How does an antibody grip a surface where charged and oily side chains lie side by side? That is the problem posed by a helix and its neighbouring loops in the ImmA/IrrE family metallo-endopeptidase from Rothia: covering nonpolar groups pays, but burying an unpartnered charge costs. All structures and binding effects here are computed, not measured, and may be mistaken.

Target: MPYDPYEHADQLGLHVIEGNPGKGNRGLWAGNGIIIIRPGLTCIQFRCTLAHEIVHAEYDPPIIPRHLSPKAEAKADRIAAERLIDRKEFSRLAEMYFDNPTQLAFELGVTPKLLETYIKHHTP

Starting antibody Fv: VH: QVQLQESGPGLVKPSETLSLTCTVSGFTHKYYAIHWVRQAPGKGLEWLGVIFPTGETDYNTPFTSRLTISVDTSKNQFSLKLSSVTAADTAVYYCARARKGALEHWGQGTLVTVSS VL: EIVLTQSPDFQSVTPKEKVTITCRASQSVNNYLHWYQQKPDQSPKLLIKHISTLHSGIPSRFSGSGSGTDFTLTINSLEAEDAATYYCQQSNDNPVTFGQGTKLEIK

The two are predicted to dock like this:
Amino acid sequence: MPYDPYEHADQLGLHVIEGNPGKGNRGLWAGNGIIIIRPGLTCIQFRCTLAHEIVHAEYDPPIIPRHLSPKAEAKADRIAAERLIDRKEFSRLAEMYFDNPTQLAFELGVTPKLLETYIKHHTP
Amino acid sequence: QVQLQESGPGLVKPSETLSLTCTVSGFTHKYYAIHWVRQAPGKGLEWLGVIFPTGETDYNTPFTSRLTISVDTSKNQFSLKLSSVTAADTAVYYCARARKGALEHWGQGTLVTVSS
Amino acid sequence: EIVLTQSPDFQSVTPKEKVTITCRASQSVNNYLHWYQQKPDQSPKLLIKHISTLHSGIPSRFSGSGSGTDFTLTINSLEAEDAATYYCQQSNDNPVTFGQGTKLEIK
């Protein structure tokens, strides 16, 4: 079964709501079991944002301040990318789209940012 | 200049394992794929499977239980093993390098005969 | 699995004439349709990739066209050396599949 961030949030007892996560943010781990996602995101943006915030919910205690360290953000991106990107599909699609990273990200169902993160940690 | 060369024994006994190696040389793209294709005498082309430099594979459905494709990326060497062979596995076996799904470079092929 | 059906299975053709070979896919293969030439006792050789792009070193008398499910390989002025079997191949979905082949011979 492919990774489903909605199912994962439910398993963890997290409440995903639409709202204002703050200027410049698509999502926020607000603590107290609440993840806030900006309305109007594409399906791909929503999946990636939710997967990212779930990692914060798992690894960053609810008392962490609004701003998270660059290290914590990088970790969340890395783990979200590993969950969202199937290794077999990446290998197949990369061979087809290696010179079009935007299309490769689209075919994998992830943002270009998460694809870049995945590539950095899974260089063949 | 990309070149591929298949090697292995030309004769294999029924029920044994067919084992082949494909050596790839020339310019390498880090996301290239190597396909294995066979052709029984007088017949068409039959796709067996593909392997990527990461070691990921995908096999044609009839072969999933008998076929193993592997890679040594440091040597650009690819291996094919097909277990429990029968006369129906007699064919010329090719390795081919794909670019964007097109099989741009093919080895010369090696005939494997399954016979008692 | 995507089935590729070629037509005709066999064709005997006079030199200098135009030859058309068709390939029909059982479902859309987008532009991931490729053509190969295979002469007796030789490996297949890529002719056309992604419907219509001529592979390096292939004579301009070869061309490809089509879309979605219906594709055509054309040889505009047949030469004696073009006697071969021709295959279409799709790479849209695994398993990769080939057409059954079209054998051309020279009258």
């Amino acid at each position: 079964m492919p990774y489903d961030p909605y199912e994962h949030a439910d398993q963890l007892g997290l409440h995903v709501i639409e709202g204002n996560p703050g200027k410049g943010n698509r999502g926020l781990w607000a603590g107290n079991g609440i993840i806030i996602i900006r309305p109007g995101l594409t399906c791909i943006q929503f999946r990636c944002t939710l997967a990212h915030e779930i990692v914060h919910a798992e690894y960053d205690p609810p008392i962490i301040p609004r701003h998270l360290s660059p290290k914590a953000e990088a970790k969340a991106d890395r783990i979200a990318a590993e969950r969202l990107i199937d290794r077999k599909e990446f290998s197949r699609l990369a061979e087809m789209y290696f010179d079009n990273p935007t299309q490769l990200a689209f075919e994998l169902g992830v943002t270009p940012k998460l694809l870049e993160t995945y590539i950095k940690h899974h260089t063949p | 200049q990309v070149q591929l060369q298949e090697s292995g024994p030309g004769l294999v006994k029924p029920s044994e394992t067919l084992s082949l190696t494909c050596t790839v040389s020339g310019f390498t793209h880090k996301y290239y794929a190597i396909h294995w294709v066979r052709q029984a005498p007088g017949k068409g082309l039959e796709w067996l499977g593909v392997i990527f430099p990461t070691g990921e594979t995908d096999y044609n459905t009839p072969f999933t239980s008998r076929l193993t494709i592997s890679v040594d990326t440091s040597k650009n060497q690819f291996s094919l093993k097909l277990s429990s062979v029968t006369a129906a596995d007699t064919a010329v076996y090719y390795c081919a390098r794909a670019r964007k799904g097109a099989l741009e470079h093919w080895g010369q092929g090696t005939l494997v005969t399954v016979s008692s | 699995e995507i089935v590729l059906t070629q037509s005709p299975d066999f064709q005997s053709v006079t030199p200098k004439e135009k030859v058309t070979i068709t390939c029909r896919a059982s479902q859309s293969v987008n532009n991931y349709l490729h053509w190969y030439q295979q002469k007796p006792d030789q490996s297949p050789k890529l002719l056309i990739k992604h419907i219509s792009t001529l592979h390096s070193g292939i004579p301009s008398r070869f061309s490809g066209s089509g879309s979605g499910t219906d594709f055509t390989l054309t040889i505009n002025s047949l030469e004696a050396e073009d006697a071969a079997t021709y295959y279409c191949q799709q790479s849209n979905d695994n398993p990769v599949t080939f057409g059954q082949g079209t054998k051309l011979e020279i009258k």

H: and L: mark the binder's heavy and light chains, and target residues have no prefix. Numbering is sequential along each chain. Each step makes one mutation in the running best.

Q: The start has no reliably modelled pose, so the contacts of H:Phe52 in CDR-H2 are unknown. Is this binder improved by H:Phe52→Tyr?

A: It appears so in the prediction, and the mutation is kept. The tyrosine rests against Ser91 and Arg92. Its hydroxyl may suit these polar surroundings, though no specific hydrogen bond explains the gain.

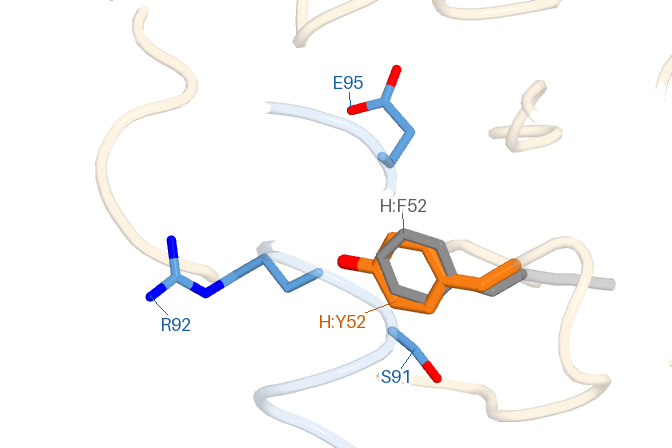
H:Phe52→Tyr beside Ser91, Arg92 and Glu95, with the old side chain gray, the new one orange and target residues blue. The close-ups each come from a single predicted structure, whose polar contacts are dashed; a bond that most other predictions lack is treated as absent in the text.

Q: H:Lys30 in CDR-H1 makes no lasting contact with the target. Would you say H:Lys30→Met pushes affinity up or down?

A: Neither direction, the prediction suggests, so lysine stays. Methionine finds no partner either, which probably explains the indifference.

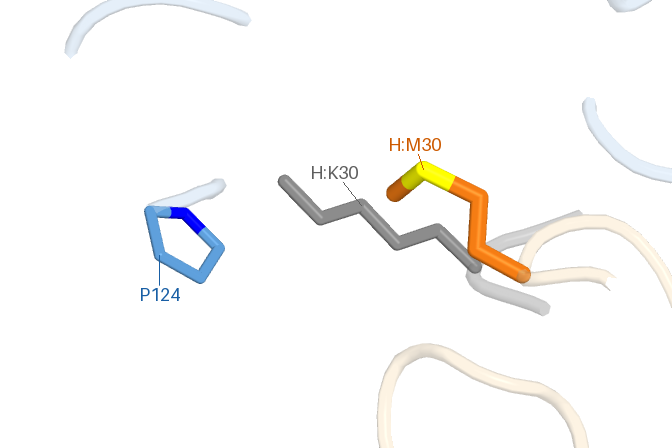
H:Lys30→Met, shown with Pro124.

Q: L:Asp93 in CDR-L3 has no regular partner on the target. What does L:Asp93→Lys do to affinity?

A: It raises predicted affinity and is carried forward. The lysine only grazes Arg92, itself positive, so contacts do not explain the gain. Removing the acid may be what matters.

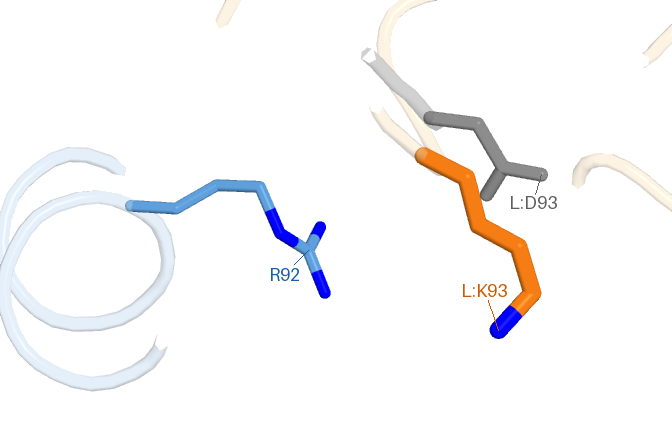
L:Asp93→Lys, shown with Arg92.

Q: L:Tyr32 in CDR-L1 lies against Met96 and hydrogen-bonds to Tyr97. How does L:Tyr32→Leu stack up against the running best?

A: Roughly level in computed binding, so tyrosine remains. Leucine keeps the Met96 contact without the hydrogen bond, suggesting that this bond adds little.

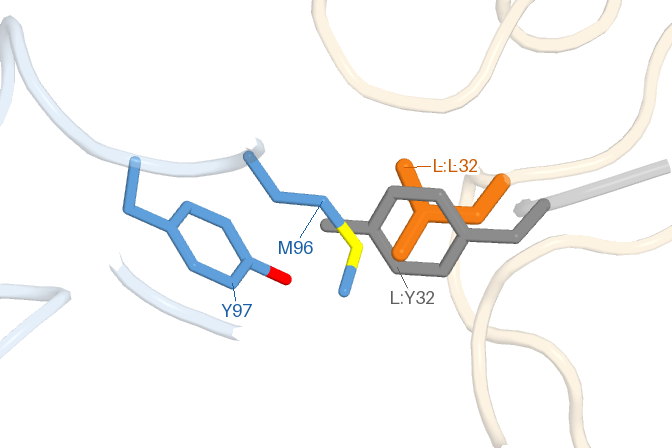
L:Tyr32→Leu, shown with Met96 and Tyr97.

Q: H:Pro53 in CDR-H2 has no persistent target contact. True or false: H:Pro53→Phe strengthens binding.

A: True, predicted binding improves, and phenylalanine joins the running best. Its ring settles on Phe90 and Ala94, plausibly shielding a nonpolar patch from water. H:Ala33 also gains contact with Glu95, and H:Thr54 a backbone hydrogen bond to Arg87, so the surrounding loops may sit better too.

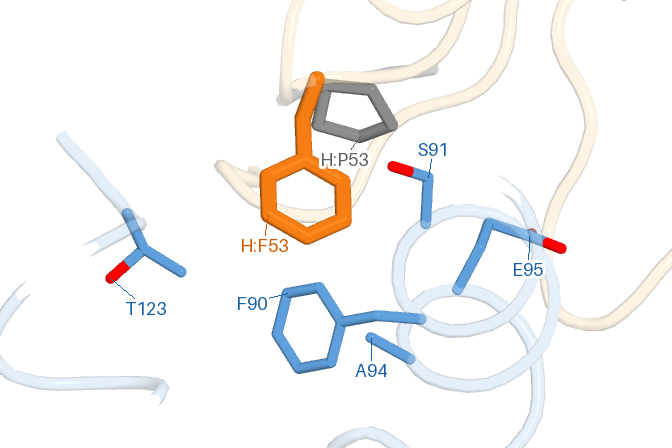
H:Pro53→Phe, shown with Phe90, Ser91, Ala94, Glu95 and Thr123.

Q: H:Lys100 in CDR-H3 lies along Met96 and Phe98, with a salt bridge to Asp99 and a backbone hydrogen bond to Glu95. Is the binder improved by H:Lys100→His?

A: It appears not; predicted binding hardly changes, and lysine stays. Histidine loses Met96 but keeps Phe98 and the backbone bond, and it hydrogen-bonds to Asp99. That polar link apparently substitutes for the salt bridge.

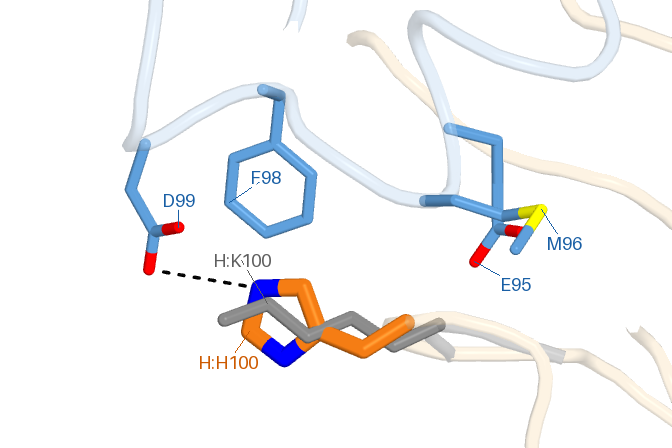
H:Lys100→His, shown with Glu95, Met96, Phe98 and Asp99.

Q: H:Asp58 in CDR-H2 sits against Lys88 and forms a salt bridge with it. Do you expect H:Asp58→Tyr to push affinity up or down?

A: Down, as modelled, so aspartate is retained. Tyrosine finds no stable contact, and a new one between H:Tyr52 and Glu95 does not compensate. Losing negative charge near Lys88 is a likely cost.

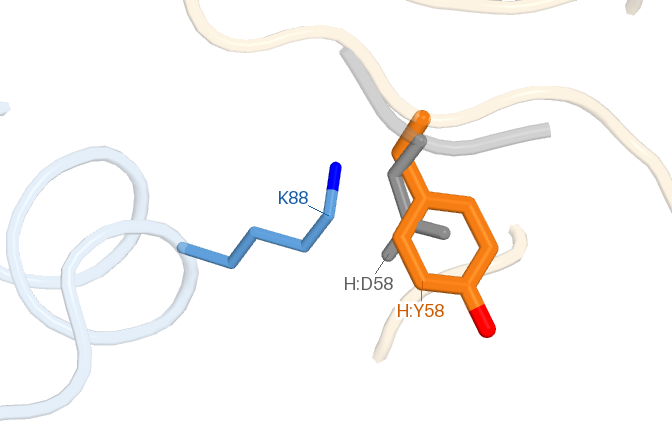
H:Asp58→Tyr, shown with Lys88.

Q: H:Tyr31 in CDR-H1 touches both Ala94 and Phe98. What does H:Tyr31→Asn do to affinity?

A: It lowers computed affinity and is dropped. Asparagine keeps only Phe98, and the H:Thr54 backbone bond to Arg87 disappears. A small polar amide probably cannot span two nonpolar residues as the ring does.

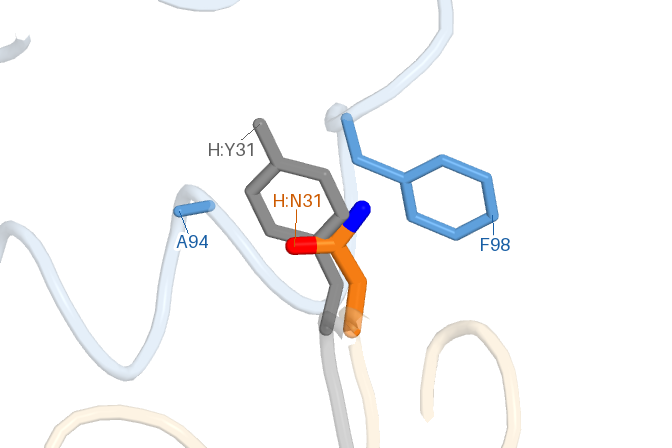
H:Tyr31→Asn, shown with Ala94 and Phe98.

Q: H:Glu56 in CDR-H2 leans on Arg87 and Ser91, making a salt bridge with the arginine. How does H:Glu56→Asp compare with the running best?

A: Behind it in predicted binding, so glutamate stays. Aspartate preserves the Arg87 contact and bridge, and trades packing on Ser91 for a hydrogen bond. However, H:Thr54 loses its backbone bond to Arg87. Reaching the arginine with one less methylene may pull the loop out of position.

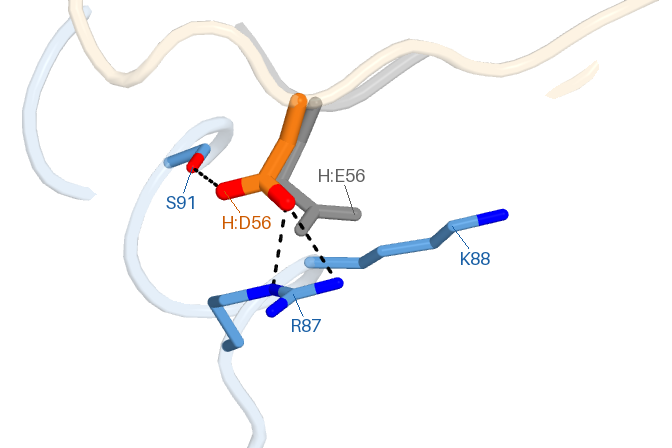
H:Glu56→Asp, shown with Arg87, Lys88 and Ser91.

Q: Recall that H:Lys100 contacts Glu95, Met96 and Phe98 and pairs its charge with Asp99. True or false: H:Lys100→Phe strengthens binding.

A: False; predicted binding gets far weaker, and lysine remains. Phenylalanine keeps the backbone bond to Glu95 and both nonpolar contacts but offers Asp99 nothing. Since histidine is tolerated, the likely penalty is a carboxylate left without a hydrogen-bond donor.

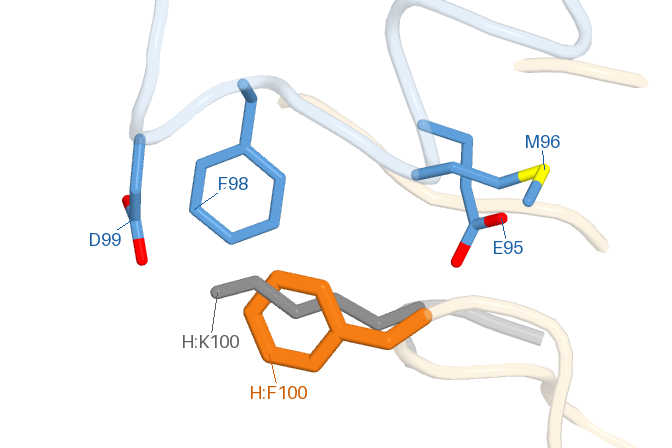
H:Lys100→Phe, shown with Glu95, Met96, Phe98 and Asp99.

Q: H:Thr54 in CDR-H2 nestles against Phe90 and Ser91, with a hydrogen bond to Ser91 and a backbone bond to Arg87. Which way do you think H:Thr54→Val pushes affinity?

A: Down, by the prediction, so threonine stays. Valine keeps the backbone bond but now rests on Arg87 and Thr123. The two side chains have similar shapes, which suggests that threonine's hydroxyl anchors this position at Ser91.

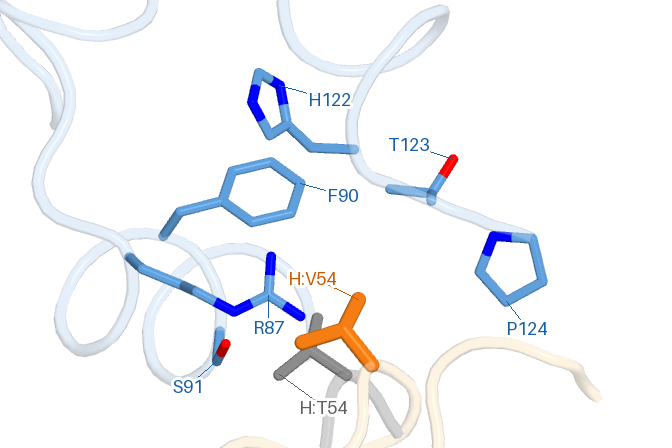
H:Thr54→Val, shown with Arg87, Phe90, Ser91 and Thr123.

Q: L:Lys93 in CDR-L3 just brushes Arg92. What does L:Lys93→Val do to affinity?

A: Nothing meaningful; predicted affinity holds steady, and lysine is kept. Valine has no lasting contact, supporting the idea that the earlier gain comes from removing aspartate.

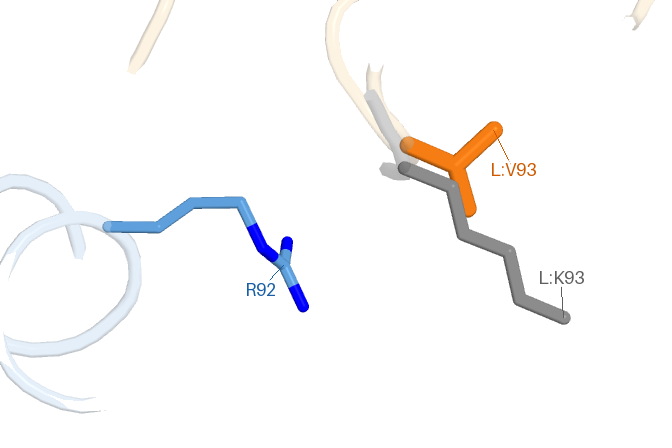
L:Lys93→Val, shown with Arg92.

Q: H:Phe53 in CDR-H2 covers Phe90 and Ala94. Where does H:Phe53→Met stand against the running best?

A: Behind it in modelled binding, so the ring stays. Methionine leaves the helix for Thr123 and Pro124. Hydrophobicity alone seems insufficient, and a flat, rigid ring may fit the patch better than a flexible chain.

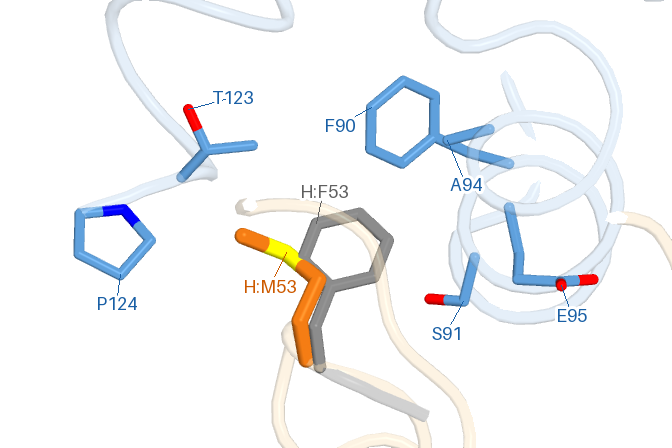
H:Phe53→Met, shown with Phe90, Ala94, Thr123 and Pro124.

Q: H:Glu56 in CDR-H2 touches Ser91 and holds Arg87 in a salt bridge. Is the binder improved by H:Glu56→Tyr?

A: It appears not; computed binding worsens, and glutamate remains. Tyrosine lies against Lys88 and Ser91 but abandons Arg87. Its packing presumably cannot repay the lost charge pair.

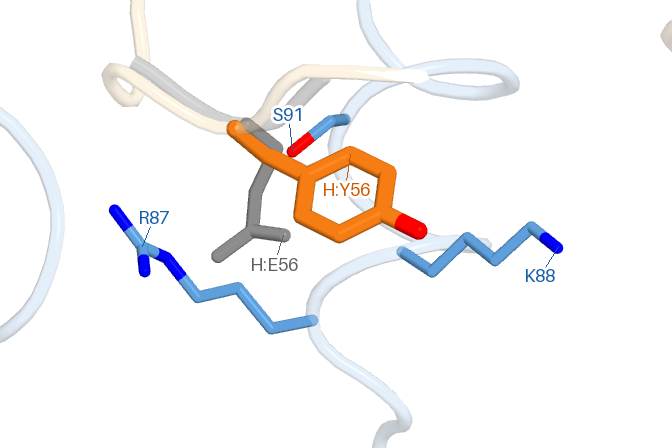
H:Glu56→Tyr, shown with Arg87, Lys88 and Ser91.

Q: H:Asp58 in CDR-H2 has its salt bridge to Lys88. True or false: H:Asp58→Glu strengthens binding.

A: False; predicted binding is essentially unchanged, so aspartate stays. Glutamate only skims Lys88, yet avoids the penalty seen with tyrosine. A nearby negative charge may be enough, even without a close bridge.

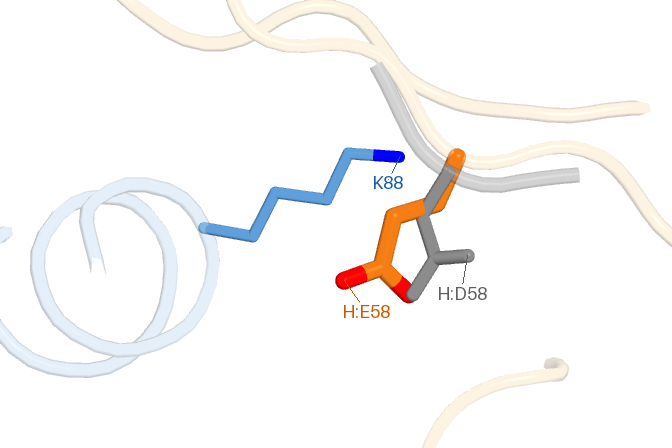
H:Asp58→Glu, shown with Lys88.

The best design overall carries H:Phe52→Tyr, H:Pro53→Phe and L:Asp93→Lys. It is predicted to bind far better than the start, with moderate confidence in its modelled interface.

Final design: VH: QVQLQESGPGLVKPSETLSLTCTVSGFTHKYYAIHWVRQAPGKGLEWLGVIYFTGETDYNTPFTSRLTISVDTSKNQFSLKLSSVTAADTAVYYCARARKGALEHWGQGTLVTVSS VL: EIVLTQSPDFQSVTPKEKVTITCRASQSVNNYLHWYQQKPDQSPKLLIKHISTLHSGIPSRFSGSGSGTDFTLTINSLEAEDAATYYCQQSNKNPVTFGQGTKLEIK

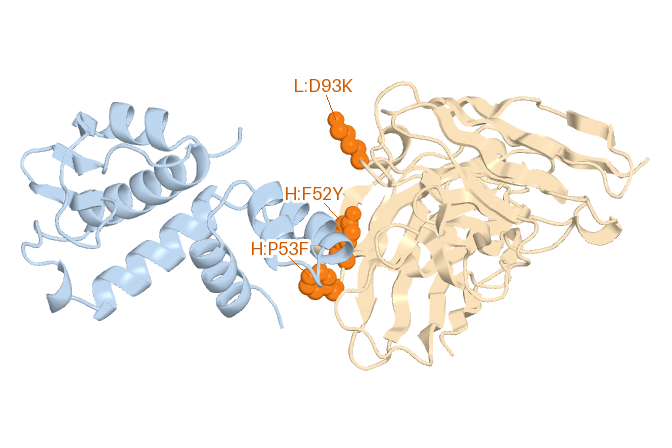
The final complex, with the target pale blue, the binder pale orange and the side chains that differ from the start as orange spheres.

What does this target want from a binder? The predictions favor aromatic rings along the helix and adjoining loop: H:Tyr52 on Ser91 and Arg92, H:Phe53 on Phe90 and Ala94, and H:Tyr31 on Ala94 and Phe98. Around them, they favor matched polar partners: the H:Thr54 hydroxyl for Ser91, the reach of H:Glu56 for Arg87, either acid at H:58 near Lys88, and lysine or histidine at H:100 for Asp99.

H:30 and L:32 tolerate the replacements tried. The predictions argue against aspartate at L:93, giving up the rings at H:31 and H:53, removing the H:54 hydroxyl, shortening H:Glu56, or exchanging the acids at H:56 and H:58 for tyrosine. Above all, they disfavor facing Asp99 with a purely nonpolar ring.